Client: The target is an acetyltransferase from Mycobacteriales: MTELTDKTGAPVQIARAGHTFTLEVEGEGAGLARFVERDDHRVFVHTEVEPAFEGRGLATMLIARASAATRADGRRIVALCPMVAAYLKKHHDFDDIVDRPTREIIDSLR

My starting antibody Fv is: VH: QITLKESGPTLVKPTQTLTLTCTVSGFDISKYATNWIRQPPGKALEWLGVIRFRGRKYYNAAFMSRLTITKDNSKNQVVLTMNNMDPVDTATYYCARNLSPLMDGQIEYWGQGTLVTVSS VL: DIQMTQSPSSLSASVGDRVTITCKASQDIIFVLAWYQQKPGKAPKLLIYDADVRATGVPDRFSGSGYGTDFTFTISSLQPEDIATYFCQQYNRSPSTFGQGTKLEIK

Predicted structure:
């Protein structure tokens, strides 16, 4: 079984609870990605990595796993948070399931 | 099964220091954060602070000048110390565990609570 | 600090009624809000987290909704055992803060 590790070799776990993908490094919370569901869209609204954990490739790992889970769930991706948007602009593995935000989606989040 | 149990001096005089020990079983405090929360009689819950599994502490600014949270991983115990107690600090005190080790903040497991009375 | 304002402060309803309680945050908390049930003399019990996710073992008559600052908690058909005080909690920003509670009584 392949263990996830960051650039320093530290063990990484990514899990889902409710509307949040959580990122742990050596059992300590290091970041998260929060989303809402709208029809067949998973709309990512907030993503963060704690400053102490920046520069270790963790945001890329988190978003890649969250995107893969979205595909596995038969849903499409909408990026309303900058970190997910930047990831998808640079990584094209999920282009087939990425949609631009509609006014209806944006208005439902006010 | 997961349990948290607060120790209890139940009566403290004004200006004295409160010390409460939360003894935990069924999970390892080296892997989860532990919160202290209190409820004055008939009033809203107040979050006091948290000690994360690696020992980092966050305190509510309203209490931080007189509040200390420590832990002993080998004993599965978390200790609250609150200096300079006042009658307004009379409340039921809970130790509590988050649903997740991540900083979600919602509380799934609560101790039974211990009443702390501050009076002359 | 983020203030959580609940309404109503108390509520009286009959068994079988639909009950609605609201919670308003003084700042945007996305959906980072929980609902608790507290019976007299007992610790709170987590019912809902992330605004609309039921905790394990919570009956489906309990639900939540909301995003941003305005949140709603609903009991679809009130049962006698639902007599309690209900609290919201935001955990988006430290310090975590709780609503003042809504006391629910049976007529």
């Amino acid at each position: 079984m392949t263990e996830l590790t960051d650039k320093t070799g530290a063990p990484v776990q990514i899990a889902r609870a409710g509307h949040t993908f959580t990122l742990e490094v050596e059992g300590e919370g290091a970041g998260l990605a929060r989303f809402v569901e709208r029809d067949d869209h998973r709309v990512f609204v907030h993503t963060e990595v704690e400053p102490a954990f920046e520069g270790r490739g963790l945001a890329t790992m988190l978003i890649a796993r969250a995107s893969a889970a979205t595909r596995a769930d038969g849903r499409r991706i909408v990026a309303l948070c900058p970190m997910v948007a930047a990831y998808l602009k640079k990584h094209h593995d999920f282009d087939d399931i990425v949609d631009r935000p509609t006014r209806e989606i944006i208005d439902s989040l006010r | 099964q997961i349990t948290l149990k607060e120790s209890g001096p139940t009566l403290v005089k004004p200006t004295q220091t409160l010390t409460l020990t939360c003894t935990v079983s069924g999970f390892d405090i080296s892997k989860y954060a532990t919160n202290w929360i209190r409820q004055p009689p008939g009033k809203a819950l107040e979050w006091l602070g948290v000690i994360r599994f690696r020992g980092r502490k966050y305190y509510n600014a309203a209490f931080m000048s007189r509040l200390t949270i420590t832990k002993d991983n080998s004993k599965n115990q978390v200790v609250l110390t609150m200096n300079n107690m006042d009658p307004v600090d009379t409340a039921t005190y809970y130790c509590a565990r988050n649903l997740s080790p991540l900083m979600d903040g919602q509380i799934e497991y609560w101790g039974q609570g211990t009443l702390v009375t501050v009076s002359s | 600090d983020i203030q959580m304002t609940q309404s109503p402060s108390s509520l009286s309803a009959s068994v079988g009624d639909r009950v609605t309680i609201t919670c308003k945050a003084s700042q945007d908390i996305i959906f980072v809000l929980a609902w608790y049930q507290q019976k007299p003399g007992k610790a709170p019990k987590l019912l809902i987290y992330d605004a609309d996710v039921r905790a394990t073992g919570v009956p489906d008559r309990f639900s939540g909704s909301g995003y941003g600052t305005d949140f709603t908690f609903t009991i679809s058909s009130l049962q006698p055992e639902d007599i309690a005080t209900y609290f919201c909690q935001q955990y988006n920003r430290s310090p975590s803060t709780f609503g003042q509670g809504t006391k629910l009584e049976i007529k």

How does it sit?

Consultant: Every structure and effect here comes from computational prediction, not measurement. Numbering is sequential along each chain; H: and L: mark the heavy and light chains, and unprefixed residues are the target's.

H:Arg52 and H:Arg54 form salt bridges with Glu28, while H:Leu102 lies against Thr22, Glu24 and Gly29. L:Phe31 covers His19 and the strand from Arg34 to Val36, and L:Asp50 hydrogen-bonds to Thr20 and the His19 backbone.

Client: Is L:Asp50→Tyr, replacing that hydrogen-bonding residue in CDR-L2, predicted to be an improvement?

Consultant: No, a large step backward. The antibody adopts another pose, with the tyrosine against Leu80, Pro101 and Ile106. The ring probably cannot reproduce aspartate's polar fit.

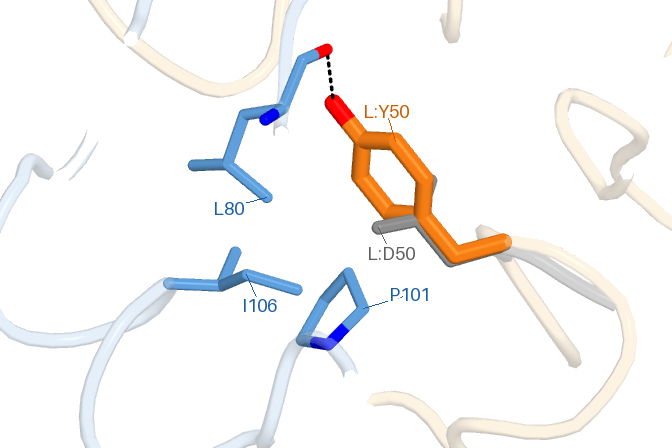
L:Asp50→Tyr, with the old binder overlaid on the new pose, shows the old side chain in gray, the new in orange, and target Leu80, Pro101 and Ile106 in blue. Each close-up shows one of several predicted models, with close polar atoms joined by dashes; the text follows the consensus of the predictions, so the two can differ.

Client: H:Ser100→Thr, H:Asp104→His and L:Asn92→Leu change CDR3 residues without steady contacts. Do they weaken or strengthen predicted binding?

Consultant: They strengthen it, and this design becomes the parent sequence. H:Thr100 grazes Ala17, L:Leu92 grazes His46, and salt bridges appear from H:Arg52 to Glu50 and H:Arg56 to Glu28. The benefit may be indirect, and no single mutation can claim it.

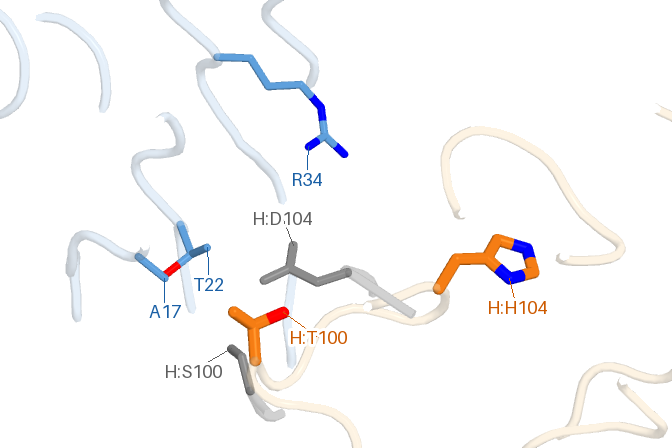
H:Ser100→Thr and H:Asp104→His are shown with Ala17, Thr22 and Arg34.

Client: H:Arg52 pairs with Glu28 and Glu50, L:Ile30 touches His46, and L:Asp50 holds His19 and Thr20. Is a design with H:Arg52→Val, L:Ile30→Tyr and L:Asp50→Val expected to outperform the parent sequence?

Consultant: It underperforms badly, with no reliable pose. Valine cannot make either residue's side-chain polar bonds, a plausible cause.

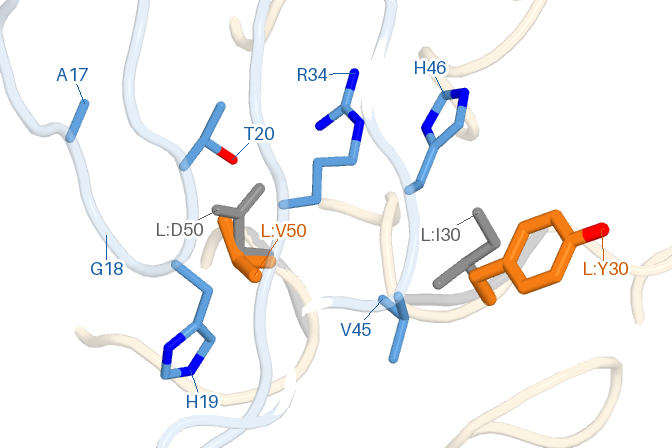
L:Asp50→Val and L:Ile30→Tyr are overlaid on the earlier pose near His19, Thr20 and His46.

Client: H:Leu102 in CDR-H3 rests on Thr22. Is the modelled complex favoured or disfavoured by H:Leu102→Val?

Consultant: Neither. Valine still reaches Thr22, so a shorter hydrophobic group seems sufficient. Ties leave the parent sequence unchanged.

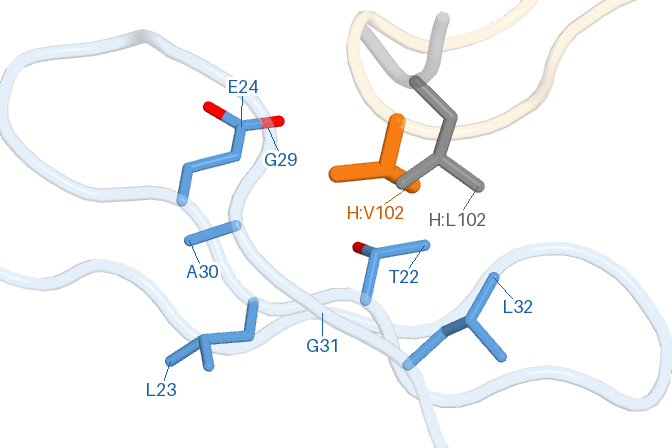
H:Leu102→Val is shown with Thr22, Glu24 and Leu32.

Client: Its neighbour H:Met103 has no steady contact. Does H:Met103→Leu lose or gain predicted affinity?

Consultant: It gains, and is carried forward. Leucine only brushes Glu50, and H:Arg56 loses its bridge to Glu28, so the contacts don't explain the gain.

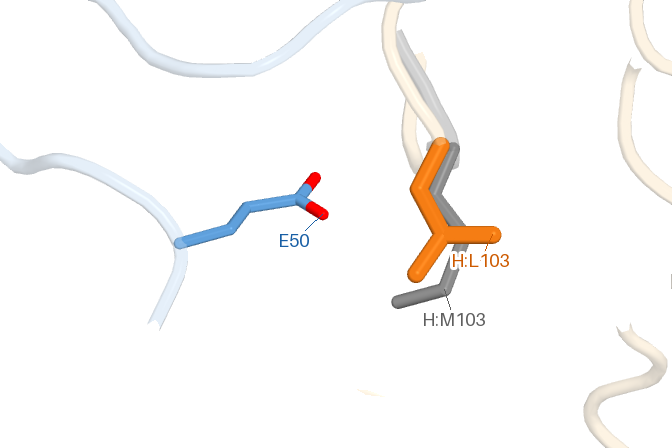
H:Met103→Leu is shown with Glu50.

Client: H:Arg52 and H:Arg54 together engage Glu26, Glu28 and Glu50, while L:Phe31 covers His19 and Arg34 to Val36. Do H:Arg52→Leu, H:Arg54→Gly and L:Phe31→Leu leave predicted binding better or worse?

Consultant: Worse. H:Leu52 rests on Glu28, H:Gly54 loses contact, and L:Leu31 keeps only His19. Thinning both patches at once may outweigh new salt bridges elsewhere.

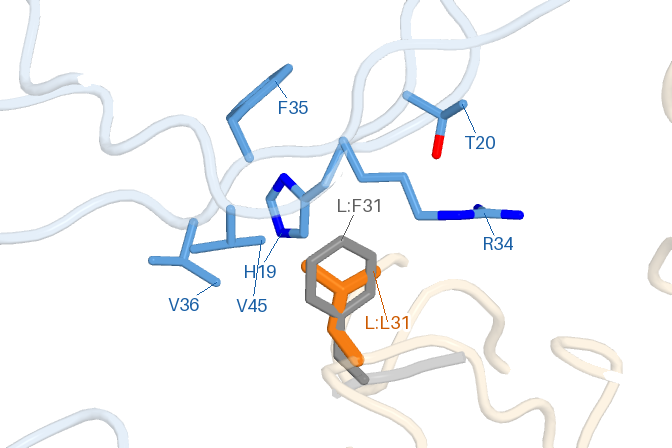
L:Phe31→Leu is shown with His19, Arg34, Phe35 and Val36.

Client: H:Lys31 skims Glu24 and Gly27, while L:Val32 joins L:Phe31 against Arg34. Are H:Lys31→Arg, L:Phe31→Asn and L:Val32→Ala a predicted improvement?

Consultant: Yes, and all three enter the parent sequence. L:Asn31 hydrogen-bonds to the Phe35 backbone, H:Arg31 skims Gly27, and L:Ala32 hardly reaches Arg34, which now pairs with L:Asp50. Smaller CDR-L1 side chains may make room for that bridge, while an amide suits exposed backbone, though their contributions aren't separated.

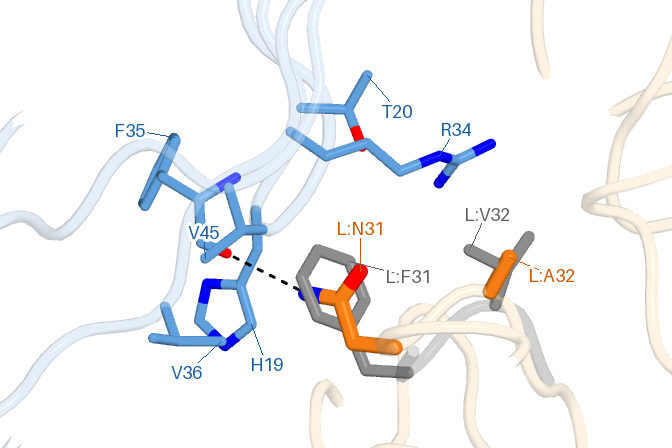
L:Phe31→Asn and L:Val32→Ala are shown with Arg34 and Phe35.

Client: H:Arg52 and H:Phe53 contact Glu28, and L:Ile30 touches Val45 and His46. Is a design with H:Arg52→Leu, H:Phe53→Met and L:Ile30→Met expected to outperform the parent sequence?

Consultant: No, it is on par. Both heavy-chain replacements lie against Glu28, and L:Met30 meets Arg34 and His46. The H:Arg52 salt bridges may be dispensable, or offset by a new hydrogen bond from L:Asn31 to Arg34.

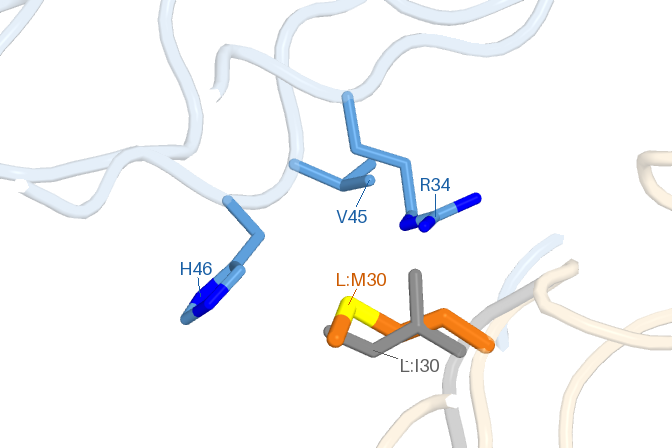
L:Ile30→Met is shown with Arg34, Val45 and His46.

Client: H:Pro101 touches Glu24, L:Asp50 holds His19, Thr20 and Arg34, and L:Arg93 pairs with Glu48. Do H:Pro101→Tyr, L:Asp50→Lys and L:Arg93→Gln favour or disfavour the modelled complex?

Consultant: They strongly disfavour it, and no dependable placement emerges. Lysine would put positive charge beside Arg34, a likely problem, though the other mutations may contribute.

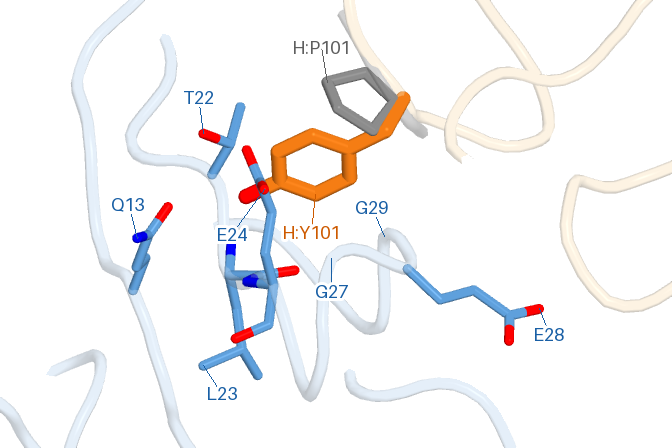
H:Pro101→Tyr is overlaid on the earlier pose near Thr22, Glu24 and Gly29.

Client: H:Arg52→Glu, H:Phe53→Ile and H:Arg54→Gln replace CDR-H2 residues gathered around Glu28. Is predicted affinity lost or gained?

Consultant: Neither. H:Glu52 sits by Glu28 despite their like charges, H:Ile53 meets Gly27 and Glu28, and H:Gln54 brushes Glu26 and Glu28. The lost salt bridges apparently add little, perhaps because water competes for these charges.

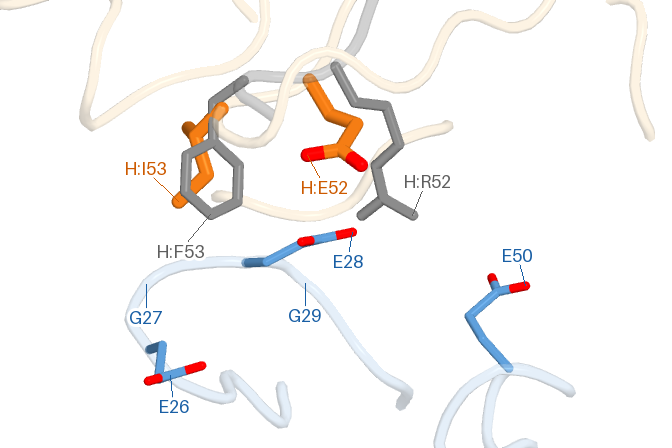
H:Arg52→Glu and H:Phe53→Ile are shown with Gly27, Glu28 and Glu50.

Client: H:Arg54 bridges to Glu26 and Glu28, H:Leu103 grazes Glu50, and L:Leu92 grazes Arg34 and His46. Do H:Arg54→Asn, H:Leu103→Ile and L:Leu92→Met make computed binding better or worse?

Consultant: About equal. H:Asn54 skims Glu28, H:Ile103 has no steady partner, and L:Met92 settles on His46. L:Arg93 also loses its bridge to Glu48, so these contacts seem peripheral or interchangeable.

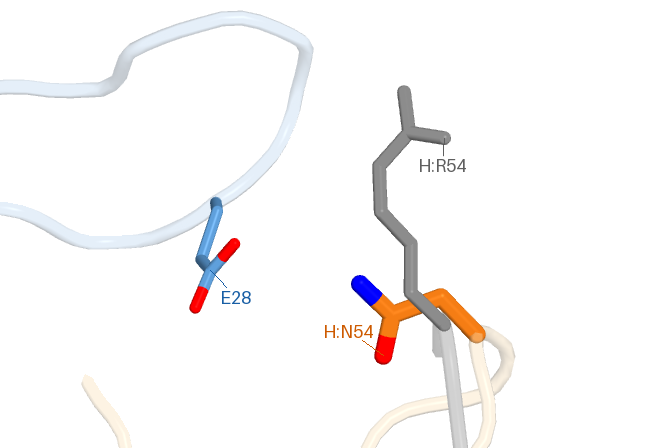
H:Arg54→Asn is shown with Glu28, with the old binder overlaid on the new pose.

Client: H:Leu102 now touches both Thr22 and Leu32. Is H:Leu102→Val a predicted improvement in this setting?

Consultant: No, roughly equal. Valine keeps both contacts, again suggesting that leucine's extra length is unnecessary.

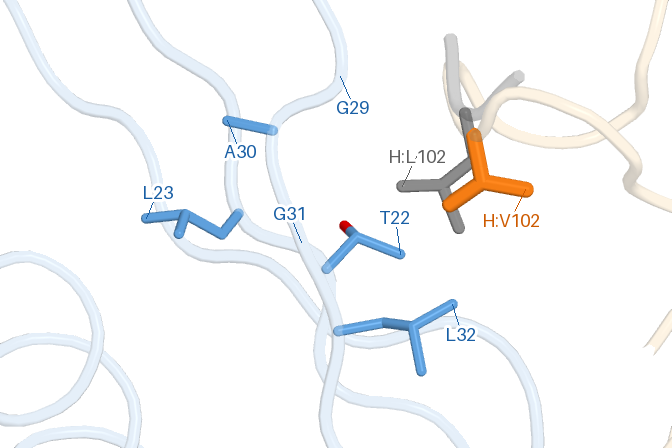
H:Leu102→Val is shown with Thr22, Gly31 and Leu32.

Client: Does H:Arg54→Gly alone, at the position paired with Glu26 and Glu28, weaken or strengthen predicted binding?

Consultant: It holds steady, although glycine makes no lasting contact. This isolates the arginine and suggests its salt bridges are dispensable here.

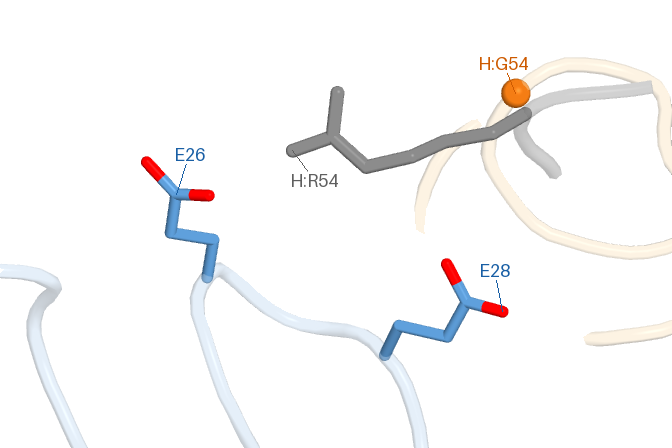
H:Arg54→Gly is shown with Glu26 and Glu28.

Client: Framework residue L:Tyr49 hydrogen-bonds to the Gly18 backbone, L:Asp50 engages His19, Thr20 and Arg34, and L:Val53 covers Gly18 and His19. Is a design with L:Tyr49→Gln, L:Asp50→Ser and L:Val53→His expected to outperform the parent sequence?

Consultant: It falls far short, without a trustworthy pose. Even small, polar serine may be no substitute for the carboxylate, although its neighbours change too.

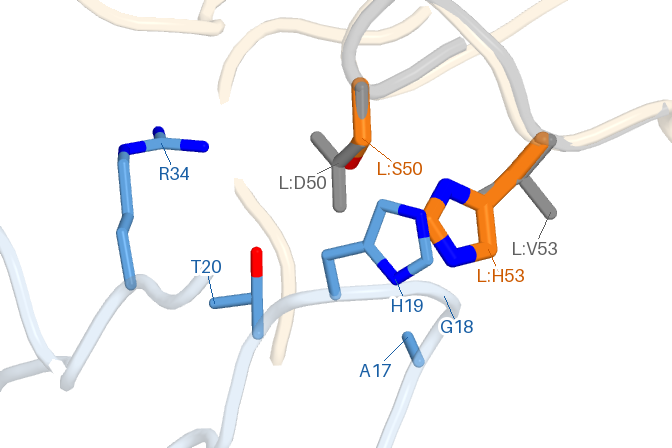
L:Asp50→Ser and L:Val53→His are overlaid on the earlier pose near Gly18, His19, Thr20 and Arg34.

Client: H:Arg52 and H:Arg56 both pair with Glu28, and L:Ile30 lies on Val45 and His46. Do H:Arg52→Asn, H:Arg56→Ile and L:Ile30→Tyr favour or disfavour the modelled complex?

Consultant: Neither. H:Asn52 hydrogen-bonds to Glu28, H:Ile56 brushes it, and L:Tyr30 keeps both partners. That tolerance points to L:Asp50→Val as the likelier culprit in the earlier design containing L:Tyr30.

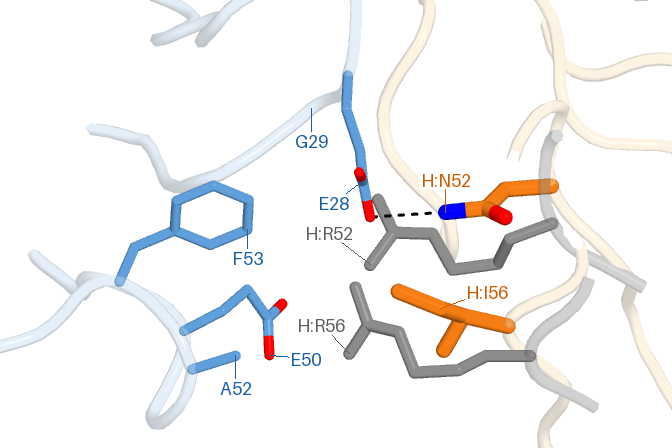
H:Arg52→Asn and H:Arg56→Ile are shown with Glu28, Gly29 and Glu50.

Client: H:Pro101 rests on Glu24, with L:Tyr49 and L:Val53 against Gly18. Do H:Pro101→Arg, L:Tyr49→Leu and L:Val53→Leu lose or gain predicted affinity?

Consultant: Neither. H:Arg101 adds a salt bridge to Glu24 and a backbone hydrogen bond to Gly29. L:Leu49 only grazes Gly18, while L:Leu53 still covers Gly18 and His19. Gains and losses may cancel, or each may matter little.

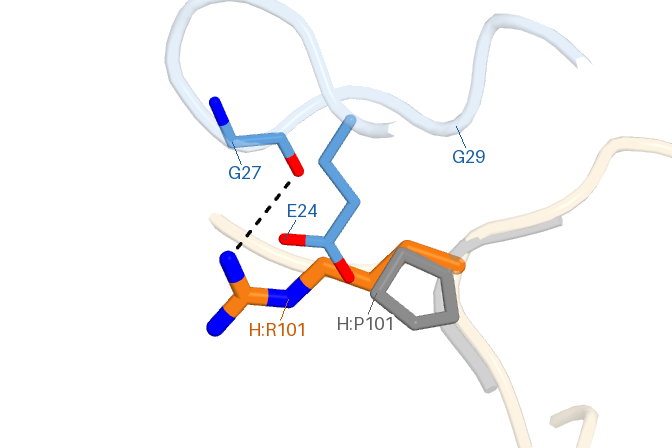
H:Pro101→Arg is shown with Glu24, Gly27 and Gly29.

Client: Which design is best overall?

Consultant: The one combining H:Lys31→Arg, H:Ser100→Thr, H:Met103→Leu, H:Asp104→His, L:Phe31→Asn, L:Val32→Ala and L:Asn92→Leu. It has a confidently modelled interface and is predicted to bind far better than the start: VH: QITLKESGPTLVKPTQTLTLTCTVSGFDISRYATNWIRQPPGKALEWLGVIRFRGRKYYNAAFMSRLTITKDNSKNQVVLTMNNMDPVDTATYYCARNLTPLLHGQIEYWGQGTLVTVSS VL: DIQMTQSPSSLSASVGDRVTITCKASQDIINALAWYQQKPGKAPKLLIYDADVRATGVPDRFSGSGYGTDFTFTISSLQPEDIATYFCQQYLRSPSTFGQGTKLEIK

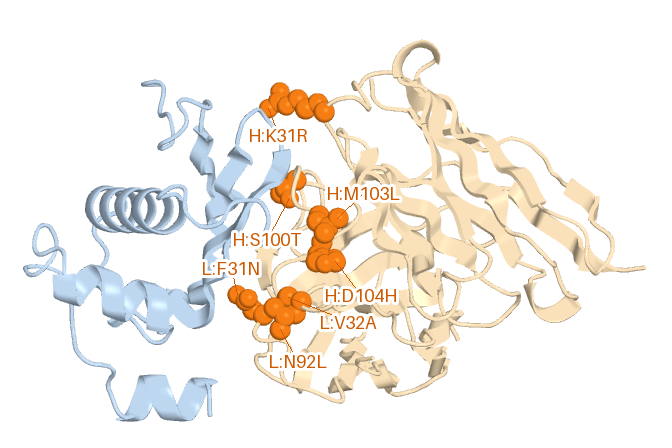
The final complex shows the target in pale blue and the binder in pale orange, with mutated side chains as orange spheres.

Client: What does this target want from a binder?

Consultant: Above all, the predictions favour L:Asp50, a short acidic side chain meeting His19, Thr20 and Arg34. Every design replacing it fares far worse, although only tyrosine is tested alone. Nearby, they favour small residues, with L:Asn31 bonding to the Phe35 backbone beside L:Ala32, and they accept various hydrophobic side chains at L:30 against His46.

In CDR-H3, leucine or valine suits H:102 against Thr22 and Leu32, and leucine is preferred to methionine at H:103. H:Thr100, H:His104 and L:Leu92 are supported only as a group. The CDR-H2 salt bridges around Glu28 look largely replaceable. Avoid stripping them while also putting leucine at L:31, and avoid a bulky, neutral or positive residue at L:50.